# Recognition of a MarR-family regulator by a helical minibinder

The starting design was an 80-residue minibinder that laid two helices against a MarR-family DNA-binding transcriptional regulator from Thermoanaerobacteraceae.

Target sequence: MNDDNIKSLEYLLREINHRMNLITRSYLNTKGITMSRFWVLNKLYKDKPITMKQLQMQLLLSPGTLTGLIDNLVNDNLVKRWRDNEDRRLVYLTLTEEGYKLLVEILEYRSSVLKKIIDNKNSFDIKQLNDNLESLLKMSDDIIDLK

Starting binder: SAAEIWERELKDDWREYKRQKRLQIEEAKRSGSDRVADLERKLQEGKAEYKGLMKDNRARARAANGGGEVDDSDLDEFFE

Computed backbone of the complex, before any changes:
Amino acid sequence: MNDDNIKSLEYLLREINHRMNLITRSYLNTKGITMSRFWVLNKLYKDKPITMKQLQMQLLLSPGTLTGLIDNLVNDNLVKRWRDNEDRRLVYLTLTEEGYKLLVEILEYRSSVLKKIIDNKNSFDIKQLNDNLESLLKMSDDIIDLK
Amino acid sequence: SAAEIWERELKDDWREYKRQKRLQIEEAKRSGSDRVADLERKLQEGKAEYKGLMKDNRARARAANGGGEVDDSDLDEFFE
């Protein structure tokens, strides 16, 4: 009984994520932007800069692949890169204003599609769904080390 | 497997990106636009990005299966 509900949850999460990826890819194709650039911009959407090493670990990319991707983003003025003043091994990354604007545009498109889907269902309890998903996310911290 | 599904999706993404860029390049050449060089650069950037993603995905799959010989020559042919 509980195993059937867990299998259903896994399936729903996997399928919803896949559909969100399809929506995102369709939009990115109209903007001429690769999916990998969206992954980077999204990871840099934070209040403070992160290191190149932190980004590599979060995306599970080889150093060569990540360096090339970051070079392209810097050349297009979407990401800023600099070395720490005291520890030159640390390379920091952040969004530029243009990178932030592009990311927000993509996220707003994704939100607008979700809104269109949900607005057709008057009885959908989005607040309860958000509360449950937030709880699940916090509980995952016990298994996944994101620091 | 998840690695096979992901590779198929990456190949589809590259095919569509390449198709759109080639159409944009042909249109720019036909109209005499000065954007041709920029579009060619973006085509090559996308090629390198997708190829790197596919190689990384294969490397993760090989590590999960206890390693193995690396032979990605079919990717070189695919991206030509």

On the binder's first helix, Trp6 rested against target Trp39, Glu9 hydrogen-bonded to target His18, and Asp13 formed a salt bridge with target Arg25. Binder Tyr17 and Gln20 met target Thr34 and Asn29, respectively.

On its second helix, Glu45 and Glu49 paired with target Arg37, and Leu53 lay against target Ser36 and Trp39. Binder Asp56 hydrogen-bonded to target Ser62 and Thr65, and binder Arg60 to the backbone of target Leu60.

All structures and outcomes here were computed, not measured, and real binding may differ.

## E9D

At first pass, E9D seemed neutral for predicted binding. Shortening this first-helix acid removed its hydrogen bond to target His18, which suggests that the bond contributed little. The starting design remained the running best.

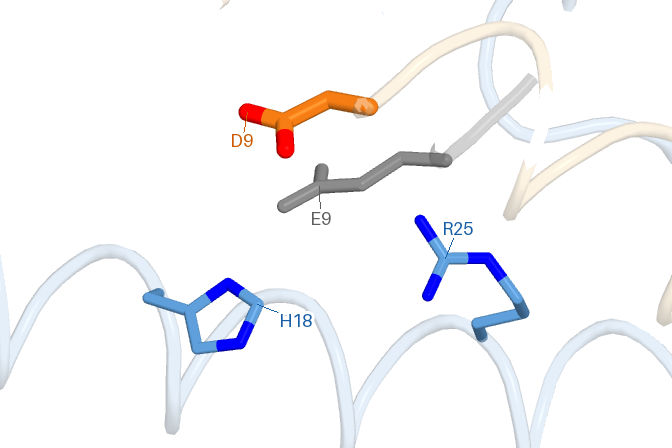
E9D near target His18 and Arg25, with the old side chain gray, the new one orange and target residues blue. Dashes in these pictures mark polar contacts in a single prediction; the text goes by what most predictions agree on, which may be fewer bonds.

## K21M/E45D

For the K21M/E45D variant, predicted affinity rose, making it the running best. Binder Met21, like the lysine, only grazed target Gly32, but nearby binder Tyr17 and Gln24 gained hydrogen bonds to the target backbone at Gly32 and Thr30.

On the second helix, Asp45 kept contact with target Asn72 while losing the bridge to target Arg37 and the like-charge approach to target Asp76. Both reappeared in later models, so relief of repulsion is a doubtful explanation. Neither swap can be credited alone.

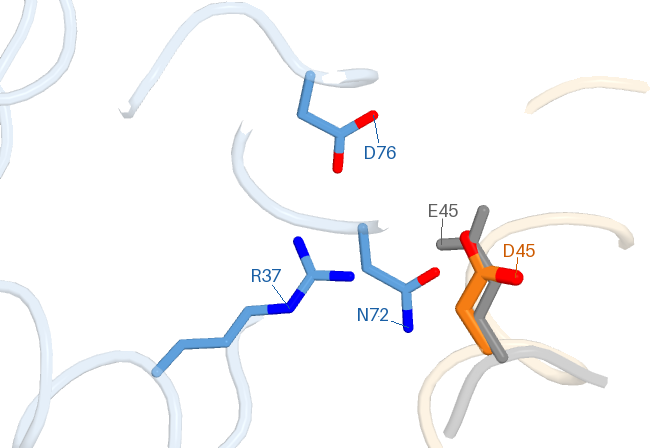
E45D beside target Arg37, Asn72 and Asp76.

## Y17A

Once Y17A was made, the binder was expected to grip far more loosely than the running best. The tyrosine had covered target Gly32, Ile33 and Thr34 and hydrogen-bonded to that loop's backbone, whereas alanine merely brushed target Asn29. A methyl group presumably could not replace the ring's broad surface, and Tyr17 was kept.

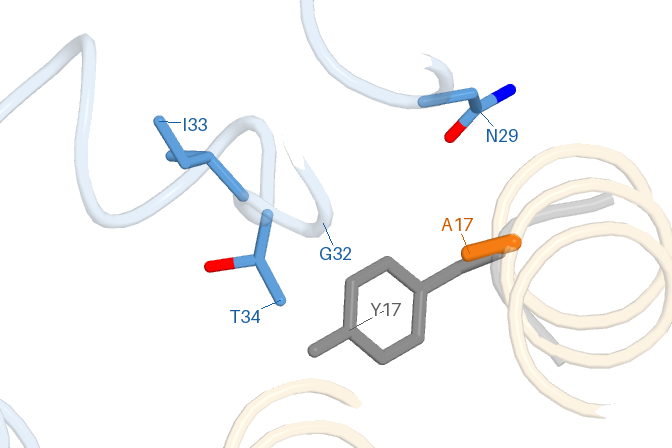
Y17A with target Asn29, Gly32, Ile33 and Thr34.

## D45Y/E49W

The takeaway for D45Y/E49W was that modelled binding deteriorated sharply. Binder Glu49 had bridged to target Arg37 and hydrogen-bonded to target Thr34 and Asn72, with binder Asp45 alongside. The variant could not be placed reliably and was dropped. Two bulky aromatics probably suited this polar, positive patch poorly.

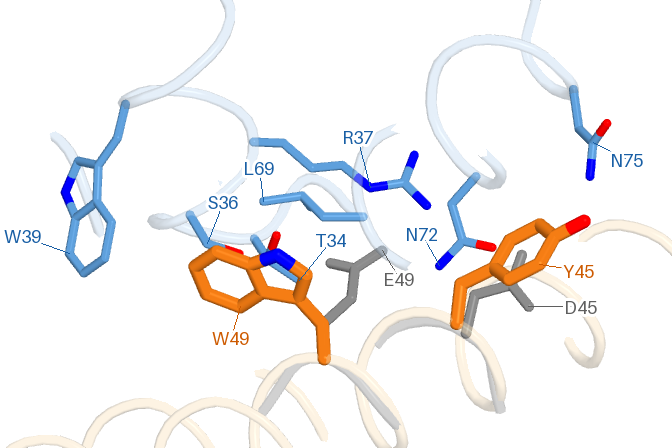
D45Y/E49W laid onto the earlier pose, near target Thr34, Arg37 and Asn72.

## D45S/L53R

In predicted binding, the D45S/L53R variant was severely impaired. Binder Asp45 had touched target Asn72, and binder Leu53 target Trp39, but no trustworthy arrangement emerged for their replacements. Putting a long, charged side chain into a nonpolar contact may have been costly, as may losing the acid. Neither swap was kept.

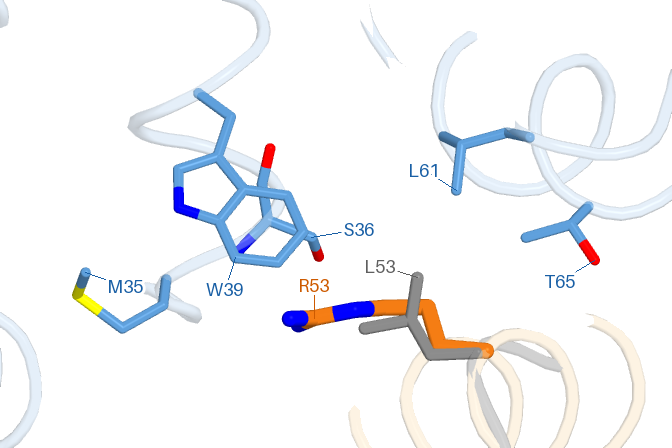
L53R laid onto the earlier pose, near target Ser36, Trp39 and Leu61.

## Q20E

Computed binding improved after Q20E. On the first helix, Glu20 retained the glutamine's contact with target Asn29 and added target Thr30, while binder Leu53 regained target Ser36. Glutamate has nearly the shape of glutamine, so its charge may have suited a target helix bearing Arg25 and Lys31, although no new salt bridge appeared. Q20E joined K21M/E45D in the running best.

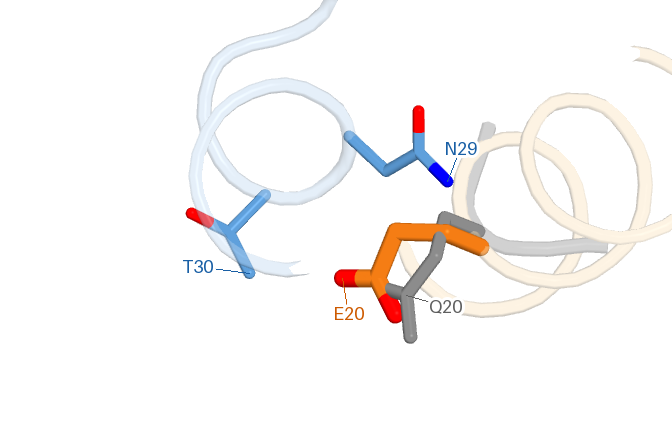
Q20E beside target Asn29 and Thr30.

## Y17V

On a quick reading, Y17V seemed to hurt predicted binding badly. Binder Tyr17 had spanned target Asn29 and the Gly32–Thr34 loop; with valine, the binder's placement became uncertain. Hydrophobicity alone was apparently no substitute for the tyrosine's reach and hydrogen bond, and the swap was discarded.

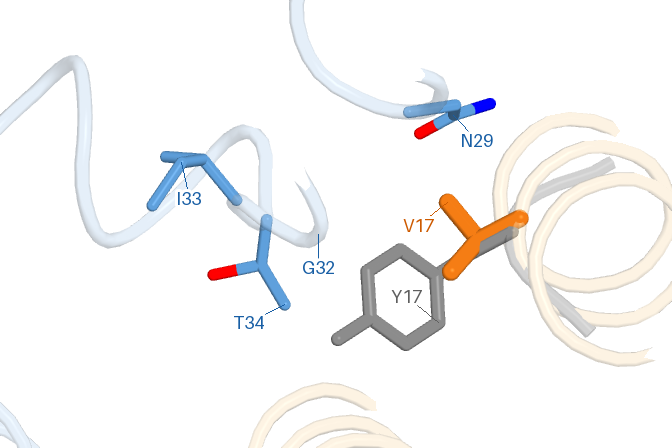
Y17V laid onto the earlier pose, with target Asn29, Gly32, Ile33 and Thr34.

## D13S/R60E

For the D13S/R60E variant, expected affinity fell steeply, and no dependable pose was found. Serine lacks the charge with which binder Asp13 had held target Arg25. Glutamate cannot donate the hydrogen bond that binder Arg60 had offered the backbone of target Leu60. Either loss could have mattered, and both swaps were dropped.

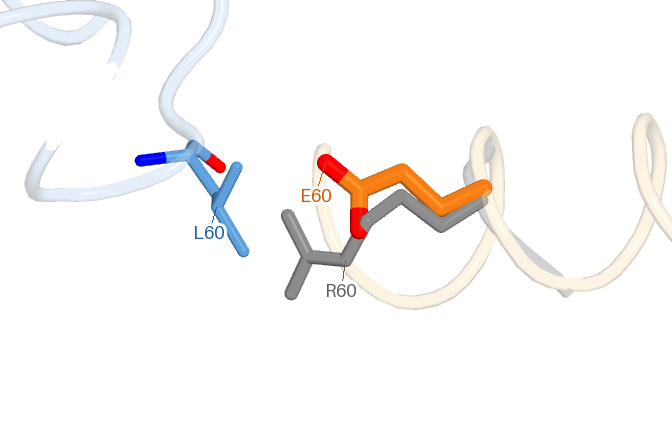
R60E laid onto the earlier pose, beside target Leu60.

## E49V/D56H

With E49V/D56H in place, the binder was predicted to hold the target much more loosely. The swaps removed two second-helix acids, one engaging target Thr34, Arg37 and Asn72, the other target Ser62 and Thr65. The new contacts could not be established, but disruption of these polar networks was a plausible cause. The running best stood.

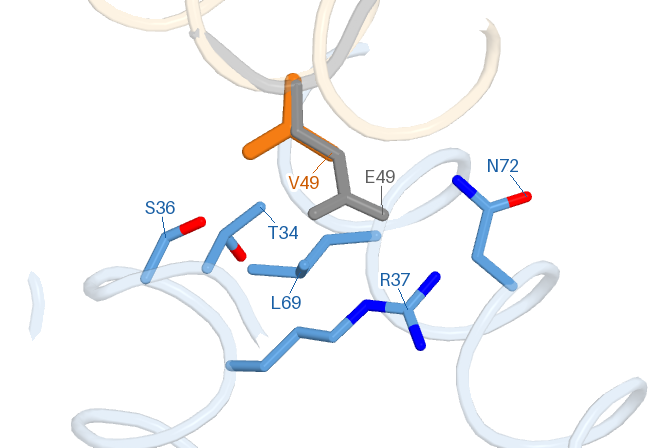
E49V laid onto the earlier pose, near target Thr34, Arg37, Leu69 and Asn72.

## D12W/D45N

The upshot of D12W/D45N was weaker computed binding. Binder Asp12 had hardly reached target Arg25, whereas Trp12 settled against target Leu22. Binder Asn45 still met target Asn72 but, being neutral, lost the salt bridge to target Arg37. Removing two acids near target arginines may have outweighed the added packing. The pair was set aside.

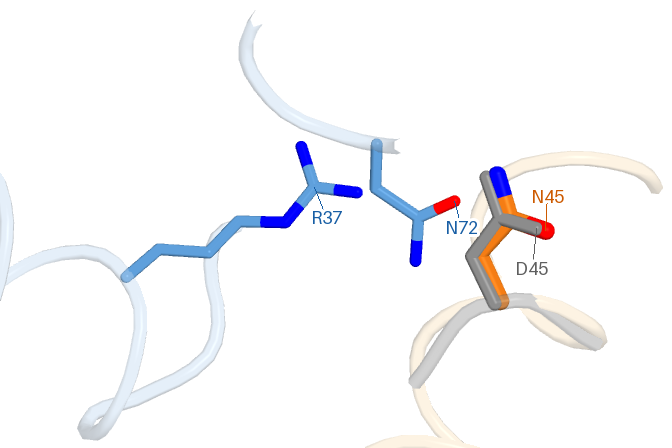
D45N beside target Arg37 and Asn72.

## D13E/G52R

As to modelled binding, the D13E/G52R variant was greatly impaired. The binder adopted a different pose, in which its Glu13 kept the bridge to target Arg25 and added hydrogen bonds to target Met35 and Ser36. Binder Arg52, replacing a glycine that had skimmed target Thr65, found no consistent partner. The extra bonds thus belonged to a less favorable arrangement, and neither swap was retained.

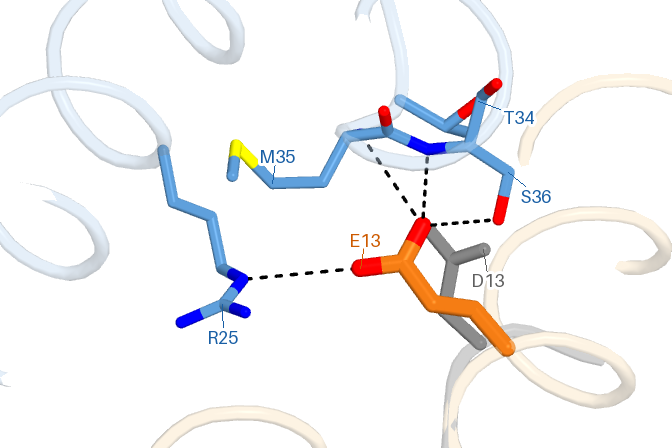
D13E with the old binder laid onto the new pose, near target Arg25, Met35 and Ser36.

## W6F/M54I

Predicted binding improved after W6F/M54I, and both swaps entered the running best. Binder Phe6 preserved the aromatic contact with target Trp39, while binder position 54 had no lasting target contact before or after. Elsewhere, binder Tyr50, Leu53 and Arg60 gained packing against target Met35, Leu61 and Leu60, respectively. The second helix may have seated more closely, though either swap could have been responsible.

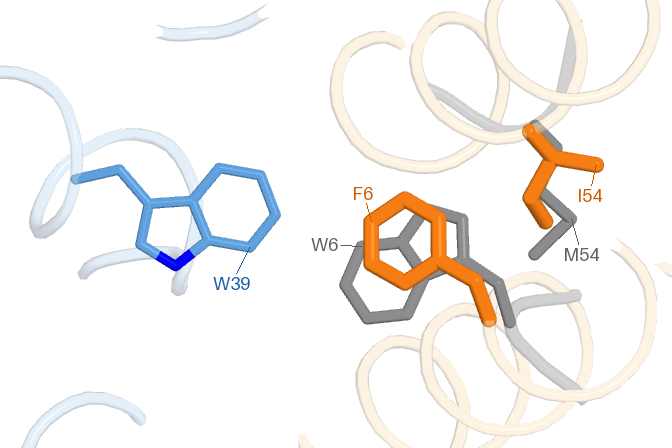
W6F/M54I shown with target Trp39.

## G52E/D56A

At first look, G52E/D56A seemed to hurt computed binding. Binder Ala56 only brushed target Ser62 and Thr65, giving up the aspartate's hydrogen bonds, and binder Glu52 engaged target Thr65 as faintly as glycine had. Packing against target Met35, Ser36 and Leu61 also lapsed. The missing hydrogen bonds were a likely cost, and the variant was dropped.

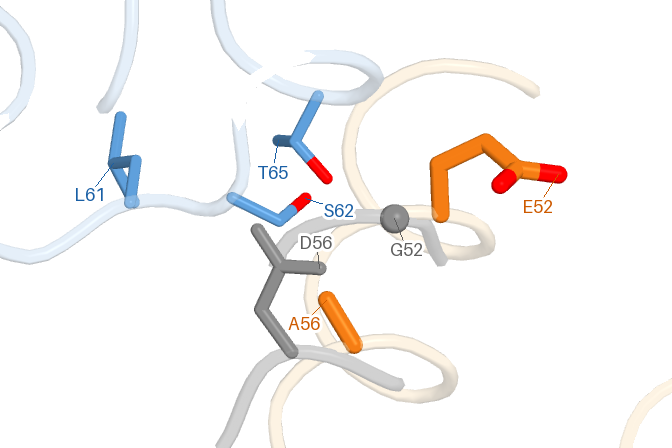
G52E/D56A near target Leu61, Ser62 and Thr65.

## D56H

For the D56H variant, predicted affinity fell far below that of the running best. Binder His56 touched target Leu61 and Ser62 and hydrogen-bonded to the backbone of target Leu60, but the bonds to target Ser62 and Thr65 disappeared. This lone swap suggests that a compact carboxylate, able to accept several hydrogen bonds, fitted better than an imidazole ring. Asp56 stayed.

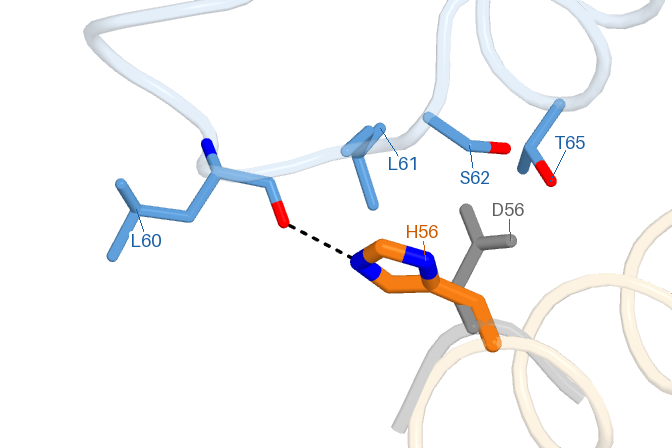
D56H among target Leu60, Leu61, Ser62 and Thr65.

## D13E/R60A

Once D13E/R60A was made, a looser grip was expected. Binder Glu13 maintained the salt bridge to target Arg25, and binder Glu16 added another. However, binder Ala60 lost hold of target Leu60, binder Phe6 left target Trp39, and binder Tyr50 lost a hydrogen bond to target Met35. The added charge pairing apparently did not compensate, and the swaps were discarded.

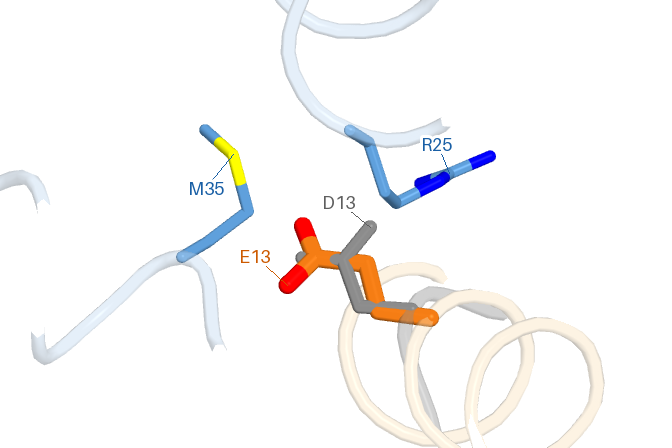
D13E near target Arg25 and Met35.

## Y17A/L53R

The takeaway for Y17A/L53R was a large decline in predicted binding. In an altered pose, binder Ala17 met target Arg25 instead of the Gly32 loop. Binder Arg53 hydrogen-bonded to target Asn29, abandoning the leucine's place against target Ser36, Trp39 and Leu61. Since Y17A had been very damaging alone, the arginine's share remained unclear. Neither swap was kept.

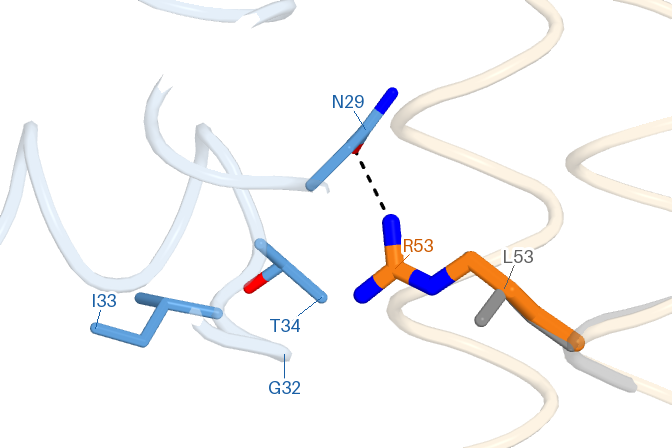
L53R with the old binder laid onto the new pose, near target Asn29, Gly32, Ile33 and Thr34.

## What this target wants from a binder

The overall best design carried W6F/Q20E/K21M/E45D/M54I. Its interface was modelled with confidence, and its predicted binding was far better than the starting design's.

Final binder: SAAEIFERELKDDWREYKREMRLQIEEAKRSGSDRVADLERKLQDGKAEYKGLIKDNRARARAANGGGEVDDSDLDEFFE

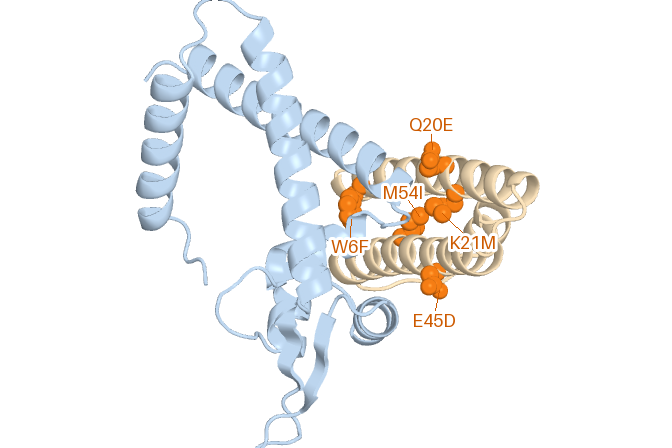
The whole final complex, with the target pale blue, the binder pale orange and side chains that differ from the start as orange spheres.

On the binder's first helix, the predictions favor tyrosine at 17 to cover the target's Gly32–Thr34 loop, and glutamate at 20 beside target Asn29 and Thr30. On the second, they favor aspartate at 56 to hydrogen-bond with target Ser62 and Thr65. Single swaps supported each of these choices.

Paired swaps pointed more tentatively to acids at binder positions 13, 45 and 49, facing target Arg25 and Arg37. They also favored nonpolar binder Phe6 and Leu53 against target Trp39, and binder Arg60 as a donor to the backbone of target Leu60. Binder Met21 and Ile54 arrived in favorable pairs, but their own contributions are unknown.

The predictions argue against small side chains at binder position 17 and histidine at 56, and less directly against hydrophobic residues at 49 or arginine at 53. They favor preserving the established loop contacts and polar networks over trading them for a new bond elsewhere.